Target, a DUF4031 domain-containing protein from Myxococcus: MTVYVDQLVPHPPPKDPATRRAGARHGHRWCHLLCDPDGEAELHAMAARIGLKREWFQAPPNASKPHYDLTPPVRADALAWGAVELERDGLRAYFARWNEHLAQRSAQR

Starting minibinder: QSKYYEELEVTFDVSYKGKTSRLSARAQMDKKKYKVKLLIKAKLDGKEIDEKTAAIFMWEIKFEMDLKLQ

Computed backbone of the complex, before any changes:
Amino acid sequence: MTVYVDQLVPHPPPKDPATRRAGARHGHRWCHLLCDPDGEAELHAMAARIGLKREWFQAPPNASKPHYDLTPPVRADALAWGAVELERDGLRAYFARWNEHLAQRSAQR
Amino acid sequence: QSKYYEELEVTFDVSYKGKTSRLSARAQMDKKKYKVKLLIKAKLDGKEIDEKTAAIFMWEIKFEMDLKLQ
Repeated sequence: MTVYVDQLVPHPPPKDPATRRAGARHGHRWCHLLCDPDGEAELHAMAARIGLKREWFQAPPNASKPHYDLTPPVRADALAWGAVELERDGLRAYFARWNEHLAQRSAQR
Repeated sequence: QSKYYEELEVTFDVSYKGKTSRLSARAQMDKKKYKVKLLIKAKLDGKEIDEKTAAIFMWEIKFEMDLKLQ
């Protein structure tokens, strides 16, 4: 199972204080640590490895997809531990997999 | 126009139910930093979609709007 990181963009400060303080030092840019629909266990294992707390995890209903928020140094740590970087094309494929998964759930009868 | 919110519109292709569709979305974005305050309207291939369906695409919508704010 693969864990991903997306691109650093400006976005709302994360809820966790340590990530928020670190993001302030790095120009308020964050990205996400992501998984595929069946990959939450691997997501949590990577998060623990790079020092994130489980309570910082965000998922439905509070977010549309499971993830953690990353600062630039923590993003670098995730990459060093084998996370796969998603650029535009990889991110489109990631969204396509999630769109199909979520569509199947909304179509159940 | 609002000093707290900016209204943005994005249009982009999405994969959905095995095909490529054209999604458009209009939303108010928080000017302080980069969050969707309110999704006003979303359309898929020109047809308005409900909140449940729009929620599937919310991350793609937010990603595209964040790019516009850069």

All structures and outcomes here are computed rather than measured, so real binding may differ.

## Step 1: L67Y

Problem: Is the interaction with the target likely to be reinforced by L67Y?

Solution: No, it is likely left as is. L67, on the binder's helix, only grazes target R88. Tyrosine lies against that arginine and hydrogen bonds to it, yet the added contact brings no predicted gain. The starting design remains the current lead.

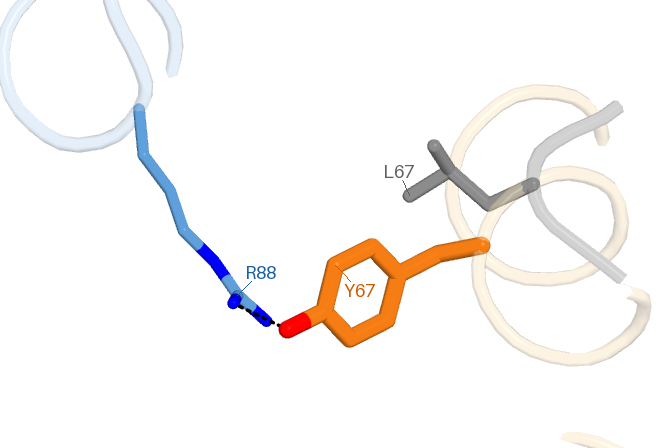
L67Y beside target R88, with the old side chain gray, the new one orange and target residues blue. Dashes in these pictures mark polar contacts in a single prediction; a bond that most other predictions lack is treated as absent in the text.

## Step 2: Y16R

Problem: Should Y16R be avoided?

Solution: Yes, predicted binding drops. Y16, on the binder's first strand, rests against target A103, whereas the arginine variant cannot be placed reliably. A small nonpolar residue like alanine probably pairs better with a flat ring than with a flexible, charged chain.

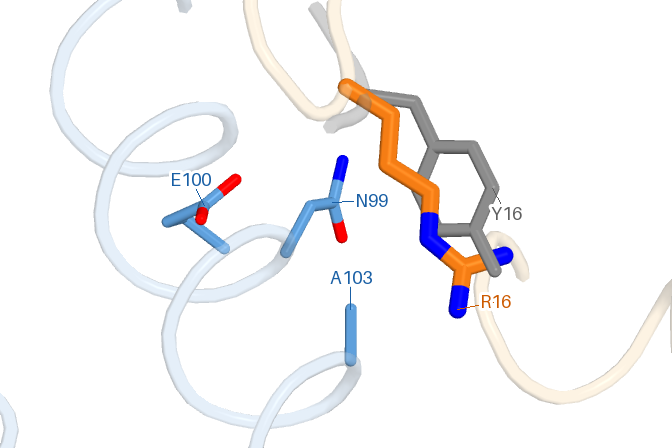
Y16R with target N99, E100 and A103.

## Step 3: S15P

Problem: Is S15P a neutral change as far as binding goes?

Solution: No, it is predicted to be detrimental. S15, on the same strand, touches target A96 and makes a backbone hydrogen bond to target N99. With proline, the binding arrangement becomes uncertain. Proline lacks a backbone NH and fits strands poorly, which may disturb this contact.

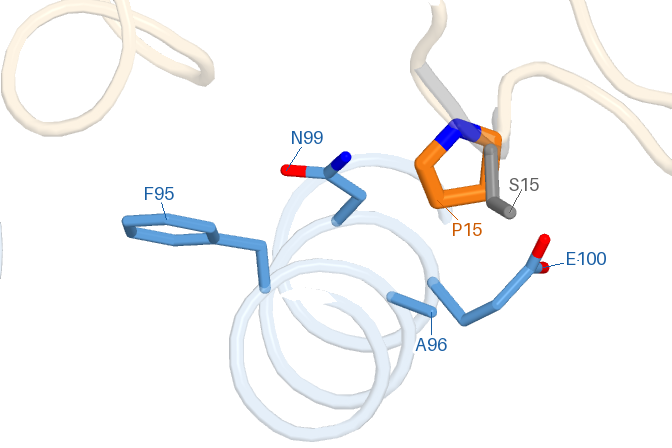
S15P laid onto the earlier design's pose, with target F95, A96, N99 and E100.

## Step 4: I56E

Problem: In terms of binding, is the I56E variant an improvement or a regression over the current lead?

Solution: A predicted regression. I56, on the binder's helix, nestles against target N99 and L102, while glutamate yields no dependable pose. Putting a charge against leucine likely sacrifices hydrophobic contact and costs the carboxylate some of its water.

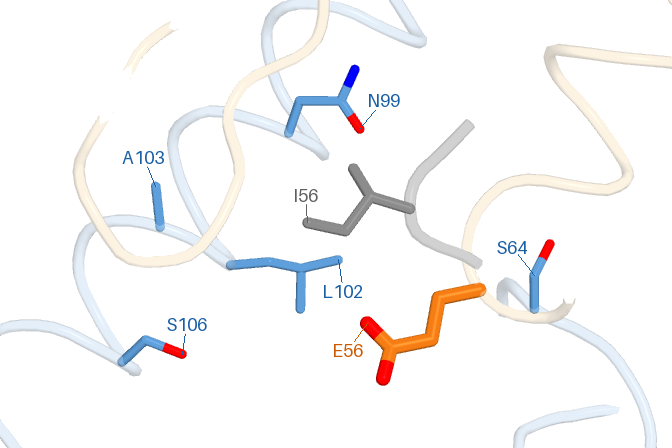
I56E with target S64, N99, L102, A103 and S106.

## Step 5: S15N

Problem: Is the interaction likely to be reinforced by S15N?

Solution: No, it is likely undermined. Asparagine could in principle keep serine's backbone bond to target N99, but the variant has no clear placement. Its amide, held close to the backbone, may fit awkwardly beside target A96, though the contacts do not settle the cause.

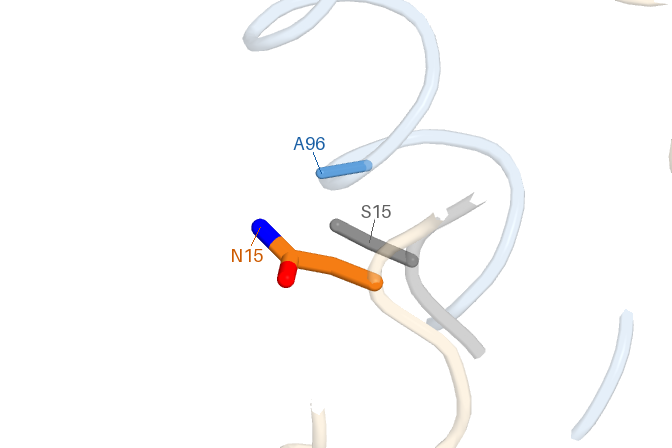
S15N beside target A96.

## Step 6: Y34M and K35L

Problem: Should the combination of Y34M and K35L be avoided?

Solution: Not necessarily; it is predicted to be neutral. On the binder's third strand, Y34 meets target P10 and H11, and K35 meets target P12. M34 keeps no stable contact, while L35 lies against P10.

The binder also shifts: S15 trades target A96 and N99 for L102, Y16 leaves target A103, and I56 reaches target N62 and A63. Gains and losses may cancel, and the pair is not kept.

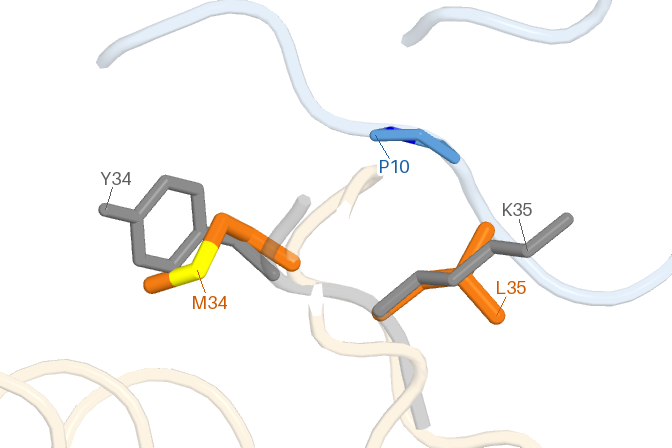
Y34M and K35L near target P10, with the old binder laid onto the new pose.

## Step 7: K35R

Problem: Is K35R a neutral change for binding?

Solution: Yes, it is expected to be neutral. Arginine retains the charge but loses lysine's contact with target P12 and finds no lasting partner. The binder again shifts, with the same changes at S15 and Y16, while I56 reaches target A63 and S64. The P12 contact appears dispensable, and the current lead stands.

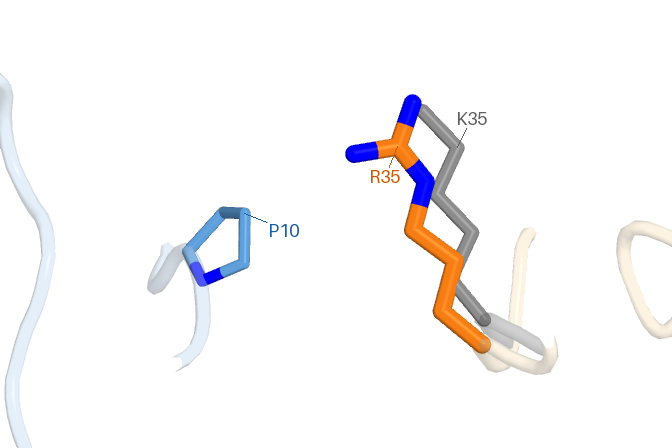
K35R near target P10, with the old binder laid onto the new pose.

## Step 8: E60I

Problem: For binding, is E60I an improvement or a regression over the current lead?

Solution: A large predicted regression. E60, on the binder's helix, lies against target F95 and hydrogen bonds to target N99. Isoleucine leaves the pose unresolved. It has no polar tip, and its branching near the backbone may crowd a site that suits a slender chain.

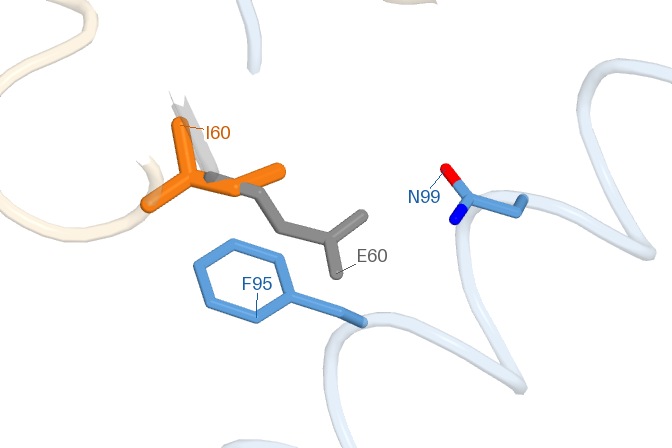
E60I with target F95 and N99.

## Step 9: E60F

Problem: Is the interaction likely to be reinforced by E60F?

Solution: No, it is likely to be severely undermined. A ring might seem a natural partner for target F95, but no convincing complex emerges. As with isoleucine, a bulky nonpolar group seems a poor substitute for glutamate between target F95 and N99.

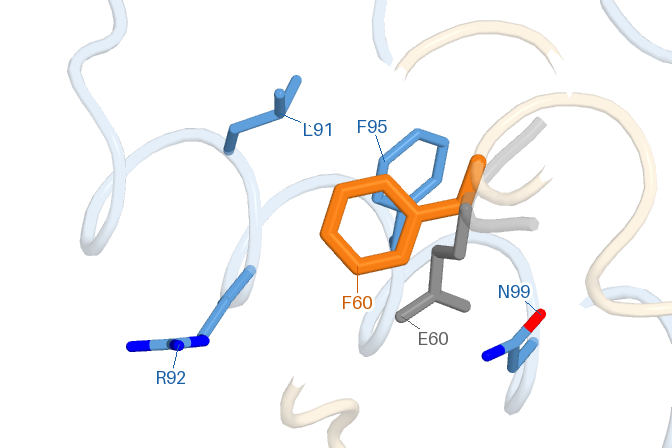
E60F with target L91, R92, F95 and N99.

## Step 10: F57K

Problem: Should F57K be avoided?

Solution: Yes, predicted binding drops sharply. F57, on the binder's helix, leans on target N99, and with lysine the binder has no trustworthy placement. The ring may both cover the asparagine and support the binder's fold, jobs that a charged, flexible chain does poorly.

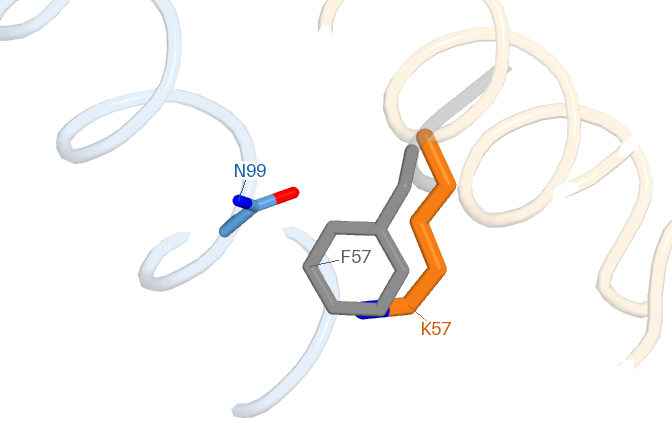
F57K beside target N99.

## Step 11: E60Q

Problem: Is E60Q a neutral change as far as binding goes?

Solution: No, it is predicted to be beneficial. Glutamine keeps the contact with target F95 and the hydrogen bond to target N99, although binder S15 loses its contacts with target A96 and N99. The contacts alone do not explain the gain. Plausibly, a neutral amide of similar shape is easier to bury than a carboxylate. This variant becomes the current lead.

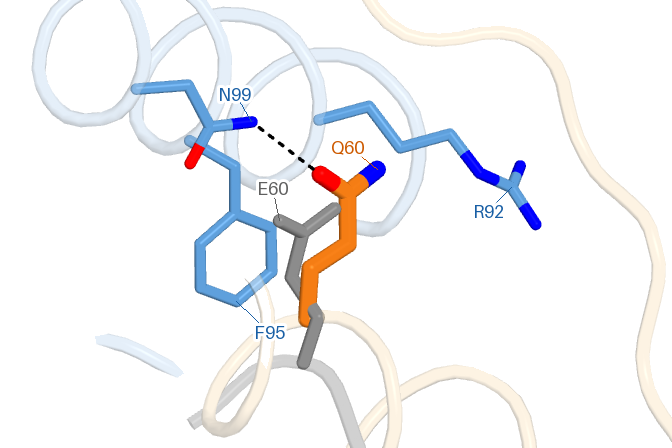
E60Q with target R92, F95 and N99.

## Step 12: Y16W

Problem: In terms of binding, does Y16W improve on the current lead or regress from it?

Solution: It is a predicted improvement. Tryptophan preserves tyrosine's contact with target A103 and its backbone bond to target E100, and extends over target N99. Binder S15 regains target A96 and N99, while I56 and Q60 lose their links to N99. The broader ring probably covers this target helix more fully. Y16W joins E60Q in the current lead.

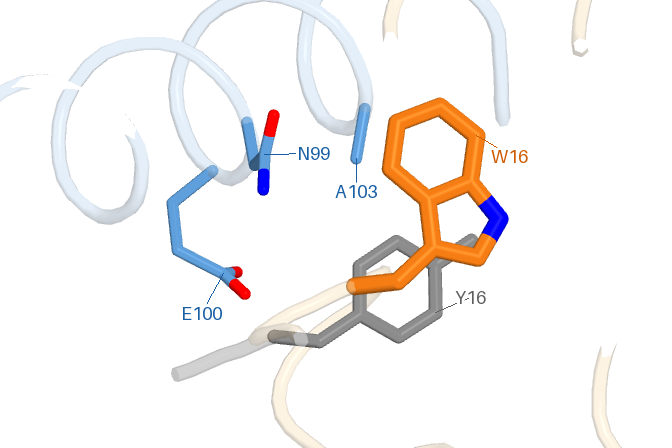
Y16W with target N99, E100 and A103.

## Step 13: E64K

Problem: Is the interaction likely to be reinforced by E64K?

Solution: No, it is likely to be badly undermined. In the current lead, helix residue E64 forms a salt bridge with target R92, rather than with R88 as at the start. Lysine finds no steady partner, probably because like charges repel. Binder F63 also loses target R88, R92 and F95, and renewed contacts from I56 and Q60 to target N99 do not compensate.

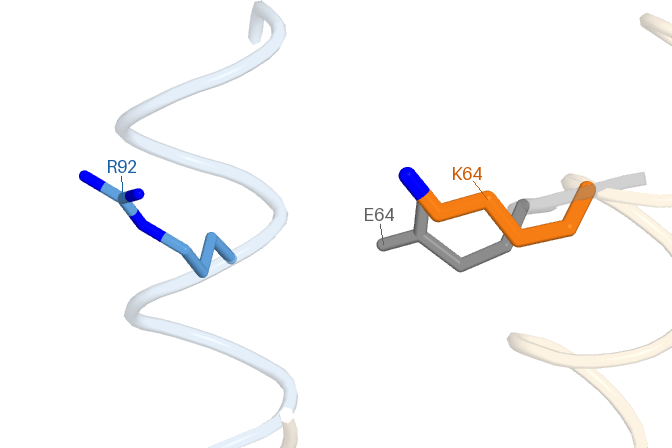
E64K beside target R92.

## Step 14: W59Q

Problem: Should W59Q be avoided?

Solution: Not necessarily; predicted binding is about the same. W59 reaches from the binder's helix to target H32, L34, K65, H67 and F95, and glutamine retains only F95. The contacts do not explain why losing so much costs so little. The current lead keeps its tryptophan.

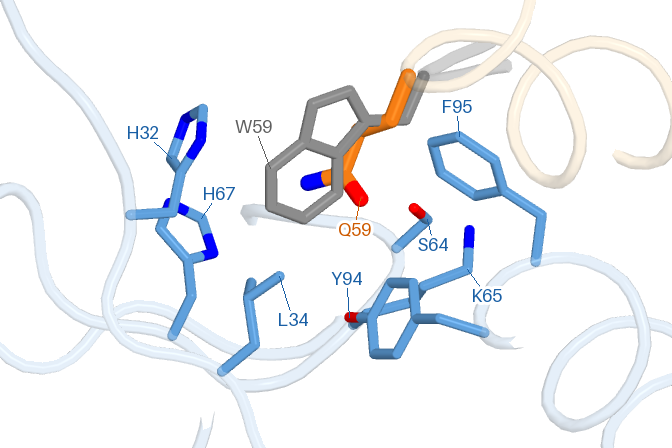
W59Q with target H32, L34, S64, K65, H67, Y94 and F95.

## Step 15: K17F and L67R

Problem: Are K17F and L67R, taken together, neutral for binding?

Solution: No, they are predicted to be highly detrimental. Binder loop residue K17 only brushes target E100 and A103, while L67 now rests against target R88. The double variant has no reliable pose. R67 may repel R88, and F17 removes a positive charge near E100, but neither mutation can be singled out.

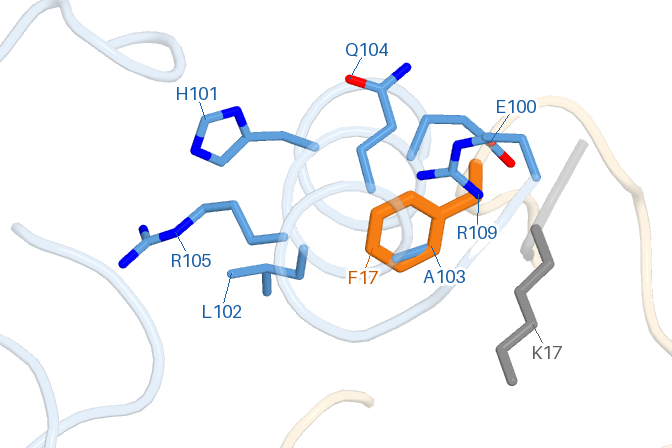
K17F laid onto the earlier design's pose, with target E100 through R105 and R109.

## Step 16: S15Q and K33T

Problem: For binding, is the variant with S15Q and K33T an improvement or a regression over the current lead?

Solution: A predicted improvement. Q15 keeps serine's contacts with target A96 and E100 and its backbone bond to target N99, but drops a hydrogen bond to E100. In a binder loop, K33 grazes target H11, and T33 lightly touches P12 and P13 as well. Binder K62 gains a hydrogen bond to the backbone of target P10.

That new bond may help, but the credit cannot be divided between the mutations. Both enter the current lead.

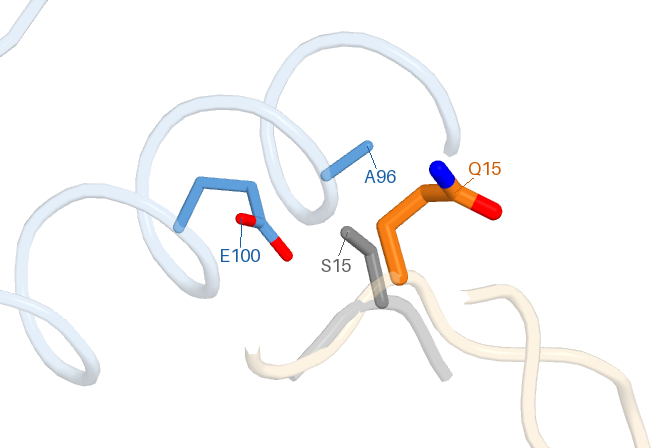
S15Q with target A96 and E100.

## Step 17: Q60F and E64P

Problem: Is the interaction likely to be reinforced by Q60F with E64P?

Solution: No, it is likely to be greatly undermined. Q60 lies against target F95 and E64 pairs with target R92, but the variant's placement is uncertain. Phenylalanine already fared poorly at position 60, and proline removes the charge and may kink the binder's helix. Either or both could be responsible.

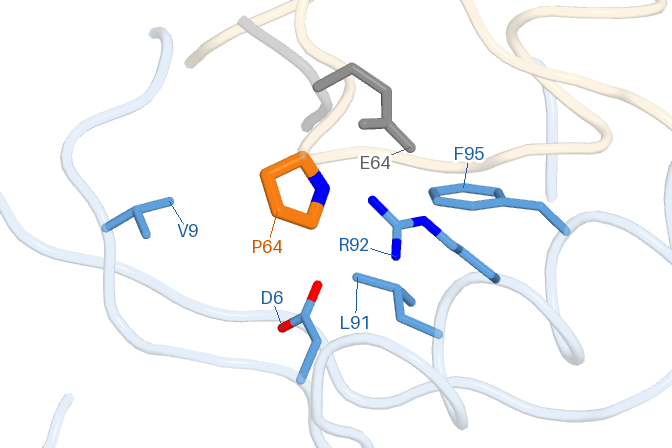
E64P laid onto the earlier design's pose, with target D6, V9, L91, R92 and F95.

## Step 18: F63S

Problem: Should F63S be avoided?

Solution: Yes, predicted binding falls steeply. F63, on the binder's helix, fits against target R88, L91, R92 and F95. Serine keeps only F95, and a restored bond from binder Q60 to target N99 does not make up the loss. The ring probably fills a hydrophobic patch lined partly by the arginines' carbon chains.

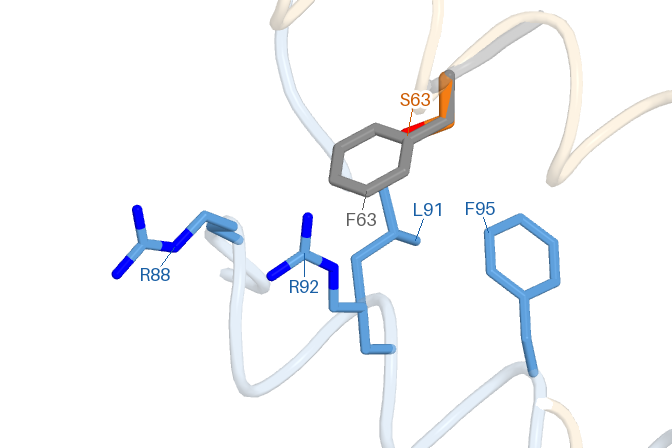
F63S with target R88, L91, R92 and F95.

## Step 19: E64Q

Problem: Is E64Q a neutral change as far as binding goes?

Solution: No, it is predicted to be detrimental. The salt bridge to target R92 dwindles to a slight touch, and binder Q15 loses target E100, although W59 gains target K65 and Q60 bonds to target N99. Together with the larger loss from E64K, this suggests that the negative charge itself matters here.

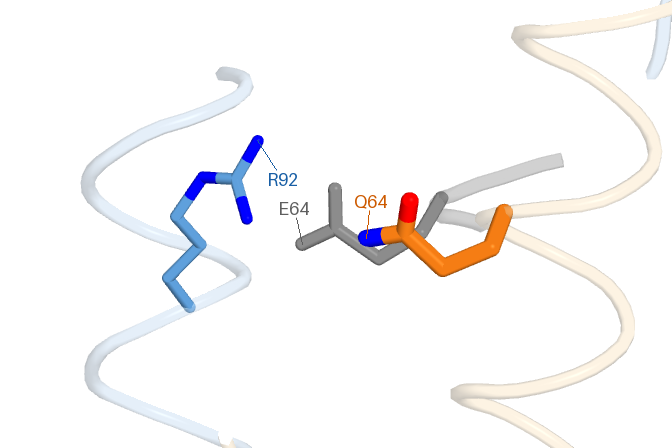
E64Q beside target R92.

## The final design

The best design comes from step 16 and carries S15Q, Y16W, K33T and E60Q. Its interface is modelled with confidence, and its predicted binding is far better than that of the starting design.

Final sequence: QSKYYEELEVTFDVQWKGKTSRLSARAQMDKKTYKVKLLIKAKLDGKEIDEKTAAIFMWQIKFEMDLKLQ

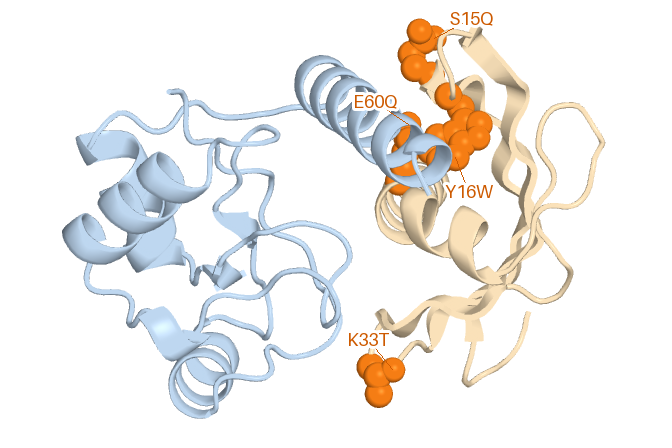
The final complex, with the target pale blue, the binder pale orange and side chains that differ from the start as orange spheres.

## What this target wants

The predictions favor a binder that covers the target's helical surface from R88 to A103. On the binder's helix, they favor a large hydrophobic side chain at 63 against target L91 and F95, and a negative charge at 64 facing target R92. Position 60, beside target F95, does best with a slender, neutral, polar glutamine. Nonpolar I56 and F57 are preferred near target L102 and N99, respectively.

On the first strand, the predictions favor a broad aromatic ring at 16, over target N99 and A103, with backbone hydrogen bonds from this stretch to target N99 and E100. Glutamine at 15 is supported only in combination with T33. Positions 34, 35 and 59 appear more tolerant, and tyrosine at 67 adds contact without predicted benefit.

The predictions argue against proline or asparagine at 15, arginine at 16, glutamate at 56, lysine at 57, bulky nonpolar groups at 60, a small polar residue at 63, removing or reversing the charge at 64, and combining F17 with R67.